# Reshaping a minibinder against an RNA 2',3'-cyclic phosphodiesterase

The starting design is an 88-residue helical minibinder, set chiefly by its first, second and fourth helices against an RNA 2',3'-cyclic phosphodiesterase from unclassified Anaerolineaceae.

Starting design: SRRREELEDELSDLILDMMIADPHYGGDNGEELARYYDEFLNARGVDEVIRALRRLRRYLRRIAEESSPEFRDLLRQFERVLREYERQ

Target: MRTFIAIDFSPQIREKIGEIIEYFKTQTPDYALKWVEPQNLHMTIKFLGEVSEAHLQTIKDLLSDTIKGRSAFEIEVTGLGMYPSAQKPRVIWLGVEGSDPLKDIHKSLDQALQKASIPPDKRGLSPHLTIARVRRNVETLIVQDIGKTLSQFKIDSLGKCTIDKIVLYKSTLTPGGPIYEPLLSIPLDKV

The predicted pose of the binder on its target:
Amino acid sequence: MRTFIAIDFSPQIREKIGEIIEYFKTQTPDYALKWVEPQNLHMTIKFLGEVSEAHLQTIKDLLSDTIKGRSAFEIEVTGLGMYPSAQKPRVIWLGVEGSDPLKDIHKSLDQALQKASIPPDKRGLSPHLTIARVRRNVETLIVQDIGKTLSQFKIDSLGKCTIDKIVLYKSTLTPGGPIYEPLLSIPLDKV
Amino acid sequence: SRRREELEDELSDLILDMMIADPHYGGDNGEELARYYDEFLNARGVDEVIRALRRLRRYLRRIAEESSPEFRDLLRQFERVLREYERQ
Repeated sequence: MRTFIAIDFSPQIREKIGEIIEYFKTQTPDYALKWVEPQNLHMTIKFLGEVSEAHLQTIKDLLSDTIKGRSAFEIEVTGLGMYPSAQKPRVIWLGVEGSDPLKDIHKSLDQALQKASIPPDKRGLSPHLTIARVRRNVETLIVQDIGKTLSQFKIDSLGKCTIDKIVLYKSTLTPGGPIYEPLLSIPLDKV
Repeated sequence: SRRREELEDELSDLILDMMIADPHYGGDNGEELARYYDEFLNARGVDEVIRALRRLRRYLRRIAEESSPEFRDLLRQFERVLREYERQ
């Protein structure tokens, strides 16, 4: 089964992201962009890839041991970015600040999961939240106009979100897109 | 054909997902992946598309050792879809 470890966003942050997406839809050509559904938003901390049923309990135990005793923390969704650039955007994303605890958790999970033969990620975590992809058959001038239009919007903070759990997800690809099922949810301690 | 267009869409999504999976290749030094993607988008006719995708595959393989596990998994999927595209 295909699995990954992630955090979820609060309902309040998901609502604000949804409002920004709906506003951007009014400012960009409908045919040109694939937008992320707000209810499917999460931030991946560690990709595990294909995990057998036989190894799943070992991974759950390693995850629990690594996370147990860690404190809840706050992140902030703020800022708009475009990859590779605002002049020719292909991916549109929101920034995430307050991510030092996420990076620490990623590093600890990366080290612990090597015991289960999960490959390490040498580059570390770069927290961000993808909200749209530019479709392949969009004219160059339209792509440039999308980047110019979105760059005019000053996206400050959408707010803060308390992260109080770490979740192991199963991902199943369907014709309608990915379906995510929580396999384990580990609470973080209250501050 | 319709099948080729579907495979081109799938290849495009995989390329964008690789950009997302390892944003360091998309940062200050990462315009190369975007440049190869543009070559694919601008290719006209099946032979030109295949040549552009093969150049991209060579680049992706070259950087894969220093990429994330998710990037490497996406590259395996890209290679499978490219083989199917070539057989059409």

The binder's helix 1 pairs acidic side chains with the target's Lys34, Arg123, Arg133 and Arg136. Helix 2 meets the target's Pro84, Lys88 and Arg90, and helix 4 reaches its Arg2, Phe47 and Pro119. All structures and binding effects here are computed estimates, untested by experiment.

Every change is to the binder. Each mutant is compared with the working design, the best so far.

## Tyr37→Arg and Pro69→Tyr

Q: Tyr37 rests on the target's Arg90, and Pro69 on its Pro119 and Asp121. Is this mutant an improvement?

A: No, it is a predicted step backward. Tyr69 reaches the target's Phe47, Leu48 and Pro119, but Arg37 only grazes its Pro84, and the binder shifts. Putting a positive charge near the target's Arg90 may be the cost.

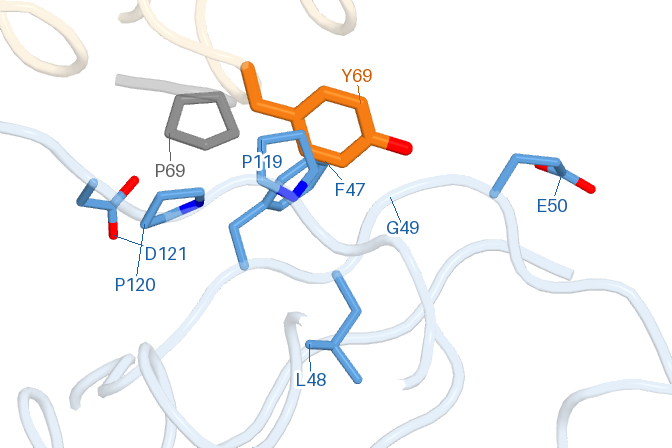
Pro69→Tyr near the target's Phe47, Leu48 and Pro119, with the old side chain gray, the new one orange and target residues blue. Here and below, any dashes link polar atoms that lie close in one sampled model; the text counts only contacts that most of the models share.

## Ile20→Asn and Tyr37→His

Q: Ile20 lies against the target's Val91, and Tyr37 against its Arg90. Does the mutant bind less or more avidly?

A: About equally avidly, by prediction, so neither change stays. Asn20 hydrogen-bonds to the target's His128 and Thr130, while His37 hardly reaches its Arg90. Polar gains may offset lost packing.

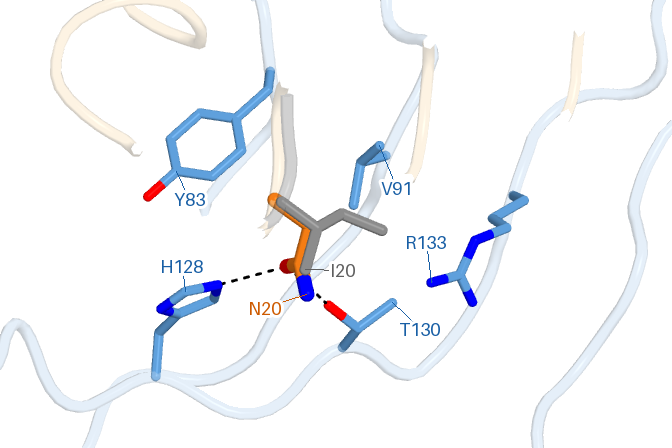
Ile20→Asn beside the target's Val91, His128 and Thr130.

## Ser12→Asn and Ser67→Ala

Q: Ser12 touches the target's Arg136, while Ser67, in a loop, has no lasting contact. How would you characterise the outcome?

A: Improved binding is predicted, and both changes enter the working design. Asn12 keeps the old contact and hydrogen-bonds to the backbone of the target's Val134, as nearby salt bridges rearrange. Ala67 stays clear of the target, so the longer reach of the amide is the likelier cause.

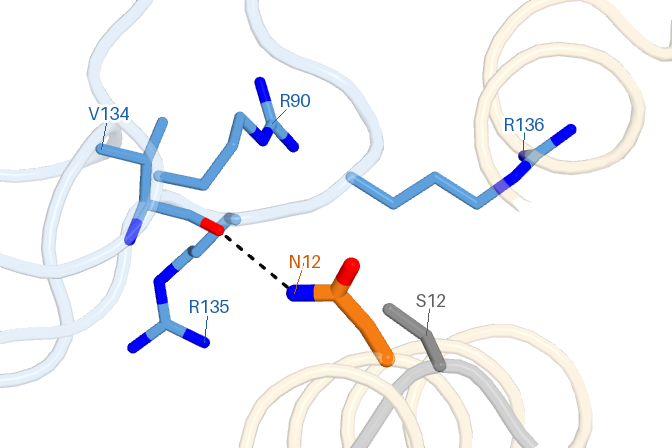
Ser12→Asn beside the target's Val134 and Arg136.

## Leu16→Val and Ala21→Val

Q: Leu16 nestles against the target's Arg90, Val91 and Arg133, and Ala21's backbone hydrogen-bonds to its Arg123. Any binding benefit?

A: None; the pair is a predicted liability. Val16 retains only the target's Arg133, and Val21 loses steady contact. Valine is probably too short at 16, and its branching also suits helices less well.

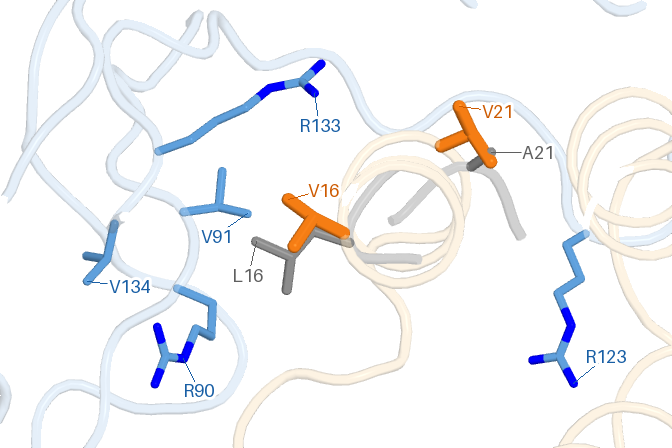
Leu16→Val and Ala21→Val with the target's Arg90, Val91, Arg123 and Arg133.

## Glu66→Arg and Ser68→Thr

Q: Glu66, in helix 3, brushes the target's Lys122, and the loop residue Ser68 brushes its Asp121. Do these changes improve on the working design?

A: No, the mutant is predicted to be on par and is set aside. Thr68 settles against the target's Asp121, while Arg66 makes no steady contact. Both positions seem peripheral.

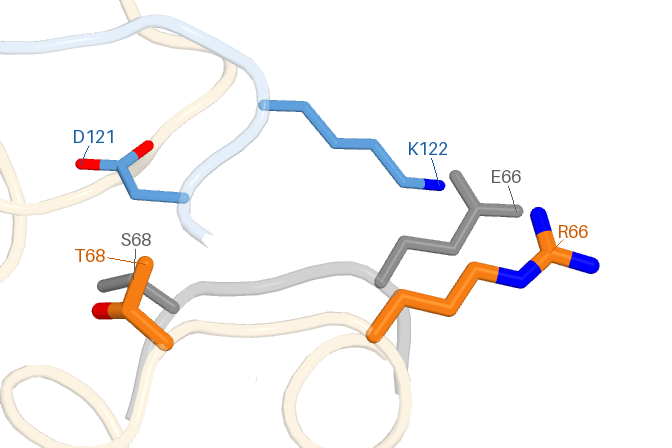
Glu66→Arg and Ser68→Thr near the target's Asp121 and Lys122.

## Asp13→His and Tyr37→Ala

Q: Asp13 forms a salt bridge with the target's Lys34 and touches its Arg133; Tyr37 now also hydrogen-bonds to its Arg90. Is binding less or more avid?

A: Less avid, in the model. His13 keeps only the contact with the target's Arg133, and Ala37 falls out of reach. Losing the charge pair, the ring or both could explain it.

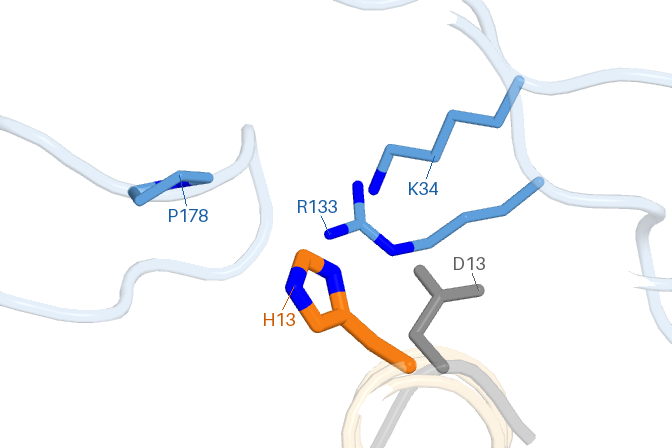
Asp13→His beside the target's Lys34 and Arg133.

## Glu6→Arg and Asn12→Ser

Q: Glu6, in helix 1, has no steady partner, while Asn12 engages the target's Val134 backbone and Arg136. What happens to binding?

A: It is predicted to be impaired. Arg6 finds no partner either, and Ser12 gives up the hydrogen bond to the target's Val134. This reversal supports asparagine as the source of the earlier gain, though the added positive charge may also matter.

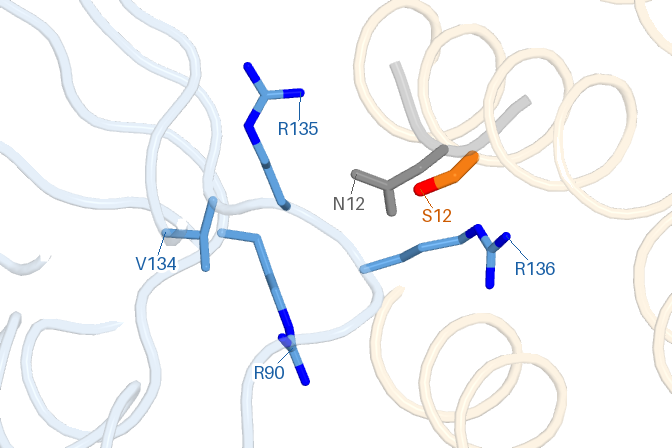
Asn12→Ser beside the target's Val134 and Arg136.

## Ala21→Glu and Glu70→Asp

Q: Ala21 bonds through its backbone to the target's Arg123, and Glu70 leans on its Phe47. Is there any benefit here?

A: None, and the model expects harm. Glu21 keeps the backbone bond and adds a salt bridge to the target's Arg123, while Asp70 still touches its Phe47. The contacts do not explain the decline.

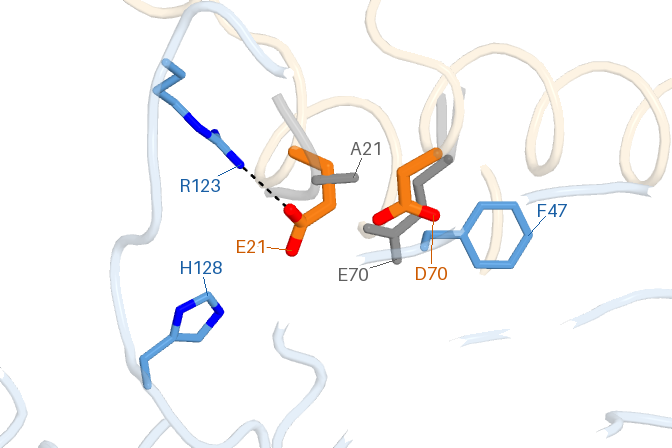
Ala21→Glu and Glu70→Asp with the target's Arg123 and Phe47.

## Pro23→Ala and Glu70→Leu

Q: Pro23, late in helix 1, sits against the target's Arg123, and Glu70 against its Phe47. Is the mutant an improvement?

A: Yes, a predicted improvement, and both changes are kept. Ala23 meets the target's Tyr83, and Leu70 stays on its Phe47. The binder shifts: His24 gains the target's Thr44 backbone and Leu125, while Asn12 loses its hydrogen bond to the target's Val134. Removing proline may relax the helix, and leucine plausibly suits an aromatic neighbour better than an acid does.

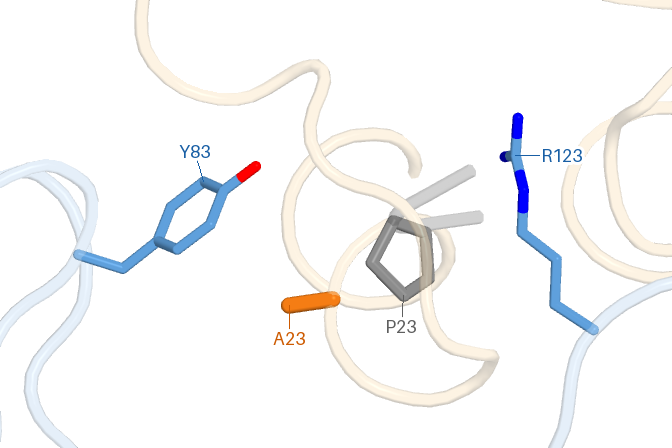
Pro23→Ala near the target's Tyr83 and Arg123.

## Gly30→Ala and Pro69→Leu

Q: Gly30, in helix 2, makes a backbone hydrogen bond to the target's Tyr83; Pro69 lies along its Pro119, Pro120 and Asp121. Less or more avid?

A: More avid, by prediction, and both join the working design. Ala30 contacts the target's Pro84. Leu69 covers its Phe47, Leu48 and Pro119, with a backbone hydrogen bond to its Asp121. Better nonpolar packing is a likely reason. Tyr69 reached the same patch in a mutant that fared worse, so side-chain shape or the accompanying change probably matters too.

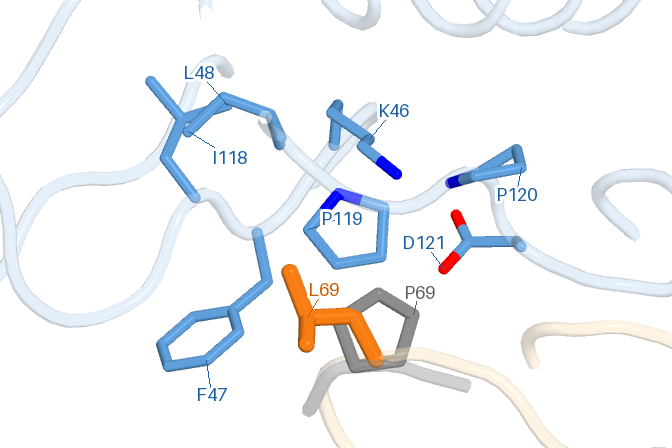
Pro69→Leu among the target's Phe47, Leu48, Pro119 and Asp121.

## Leu41→Met and Leu70→Phe

Q: Leu41, in helix 2, touches the target's Arg136, and Leu70 its Phe47. How would you describe the outcome?

A: Impaired binding is predicted. Both new side chains keep those partners, but Ala30 leaves the target's Pro84, and Asp13 gains a salt bridge as Asp9 loses one. The different shapes may subtly unseat the binder.

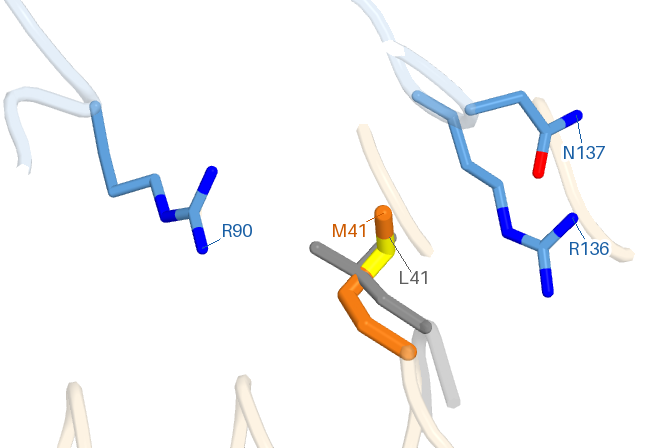
Leu41→Met beside the target's Arg90 and Arg136.

## Gly27→Gln and Ala34→Val

Q: The loop residue Gly27 skims the target's Arg123, and Ala34 rests on its Pro84. Any binding benefit?

A: No benefit and no harm are predicted, so the working design stands. Gln27's backbone hydrogen-bonds to the target's Arg123, and Val34 adds its Tyr83. Losses may cancel these gains, as Ala23 leaves that same tyrosine and Met19 leaves the target's Arg90.

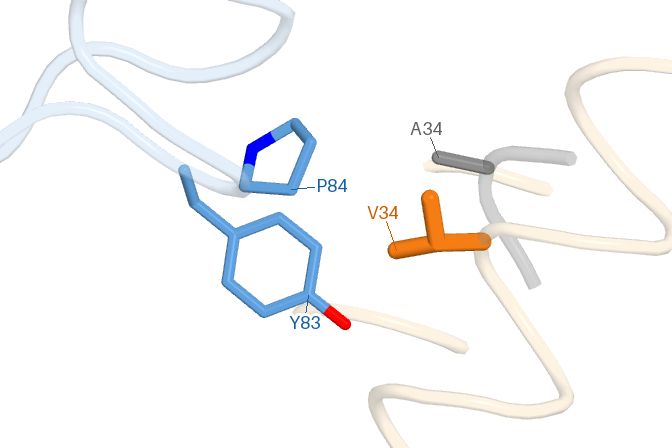
Ala34→Val beside the target's Tyr83 and Pro84.

## Asn12→Glu and Tyr37→Trp

Q: Asn12 lies against the target's Arg136, and Tyr37 against its Arg90. Does this pair improve the design?

A: No, the model makes it a step backward. Glu12 gains a salt bridge and a hydrogen bond with the target's Arg136, and Trp37 spans its Arg90 and Arg136. Met19 does lose the target's Tyr83, but the contacts offer no clear explanation.

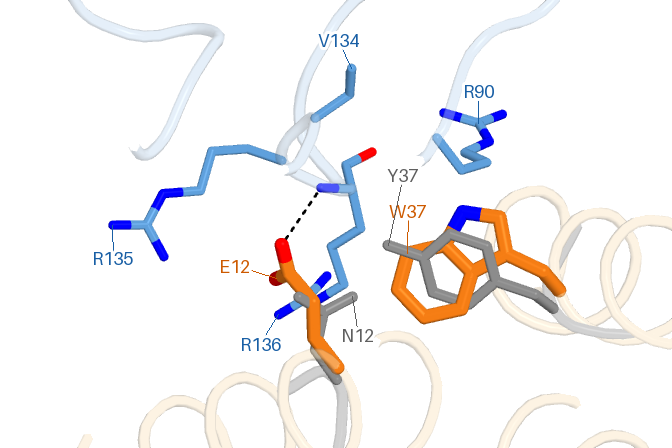
Asn12→Glu and Tyr37→Trp with the target's Arg90, Arg135 and Arg136.

## Ile20→Leu and Gly27→Gln

Q: Ile20 fits against the target's Val91 and Thr130, and Gly27 just reaches its Arg123. Will binding be less or more avid?

A: Less avid, according to the model. Both positions keep their contacts, yet Met19 loses the target's Arg90, and Gly26 its backbone bond to the target's Gly124. Gln27 appeared earlier without net harm, which tentatively points to leucine's shape at 20.

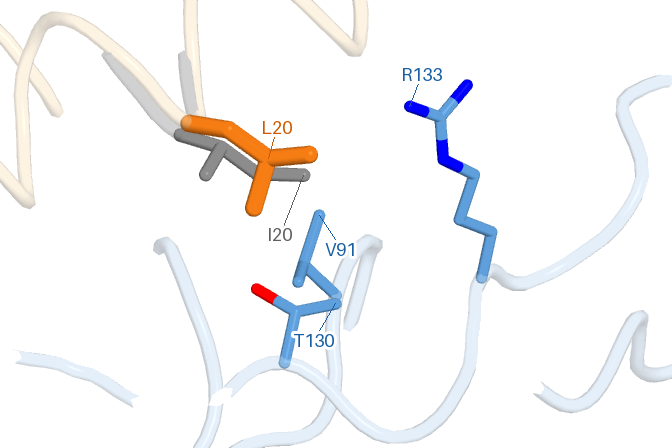
Ile20→Leu beside the target's Val91, Thr130 and Arg133.

## Asp17→Ser and Glu66→Asp

Q: Asp17 forms a salt bridge with the target's Arg133, and Glu66 grazes its Lys122 and Arg123. What is the effect on binding?

A: Predicted binding is essentially unchanged, and neither change is kept. Ser17 hydrogen-bonds to the target's Arg133, as does Asp13's backbone, perhaps replacing the charge pair. Asp66 stays on the fringe.

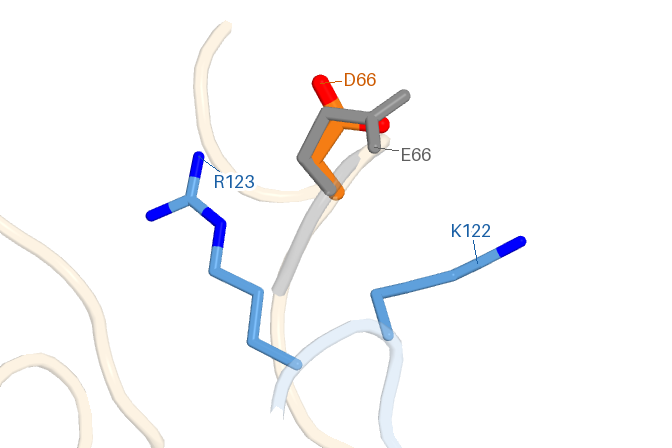
Glu66→Asp near the target's Lys122 and Arg123.

## Gly26→Asp and Arg72→Gln

Q: Gly26 bonds backbone to backbone with the target's Gly124; Arg72, in helix 4, skirts its Pro119, Pro120 and Lys122. Is anything gained?

A: Neither benefit nor harm is predicted, so the working design stays. Asp26 still touches the target's Gly124, but its backbone now bonds to the target's Arg123, apparently an even trade. Gln72 has no steady contact.

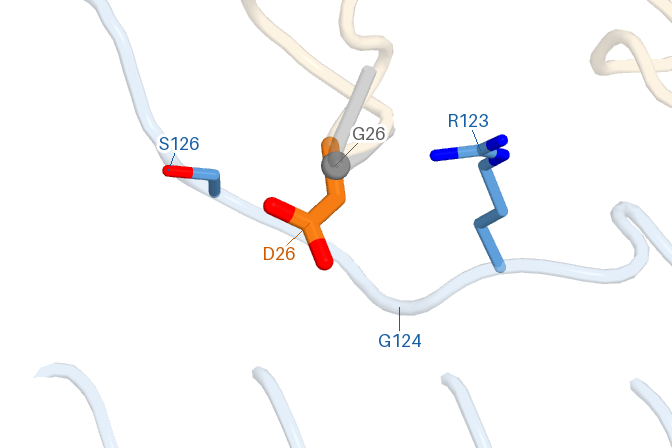
Gly26→Asp beside the target's Arg123, Gly124 and Ser126.

## What this target wants

The best design carries Ser12→Asn, Pro23→Ala, Gly30→Ala, Ser67→Ala, Pro69→Leu and Glu70→Leu. It is predicted to bind far better than the starting design, with a confidently modelled interface.

Final design: SRRREELEDELNDLILDMMIADAHYGGDNAEELARYYDEFLNARGVDEVIRALRRLRRYLRRIAEEASLLFRDLLRQFERVLREYERQ

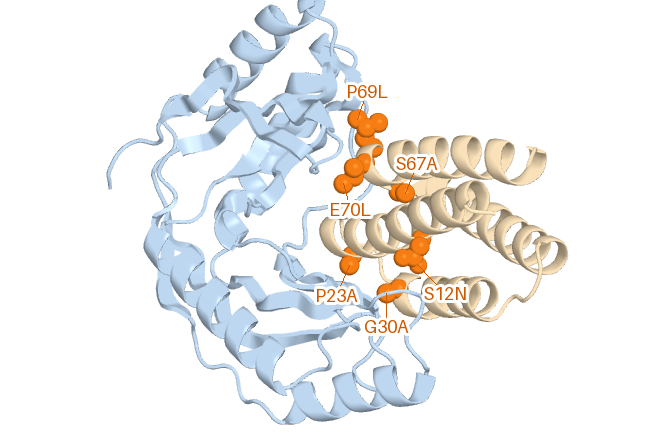
The final complex, with the target pale blue, the binder pale orange and side chains that differ from the start as orange spheres.

The predictions favor acids facing the target's basic residues: Glu8 and Asp9 for its Arg136, Asp38 for its Lys88 and Arg90, and Asp73 for its Arg2. At binder position 17, a hydrogen-bonding serine appears to serve as well as aspartate, while 12 does best with neutral asparagine.

They also favor well-fitted nonpolar side chains: Leu16, Met19 and Ile20 along helix 1, alanines at 23 and 30 by the target's Tyr83 and Pro84, and leucines at 69 and 70 over its Phe47. The binder's Tyr37 rests on the target's Arg90, while His24 and Tyr25 hydrogen-bond to the target's backbone at Thr44 and Ile45.

Because the changes came in pairs, individual blame is uncertain. Still, the predictions argue against valine at binder position 16, leucine at 20, aromatics at 69 or 70, and arginine, alanine or tryptophan at 37. Nor do they reliably reward extra salt bridges: the mutants carrying Glu12 and Glu21 each gain one and still fall behind.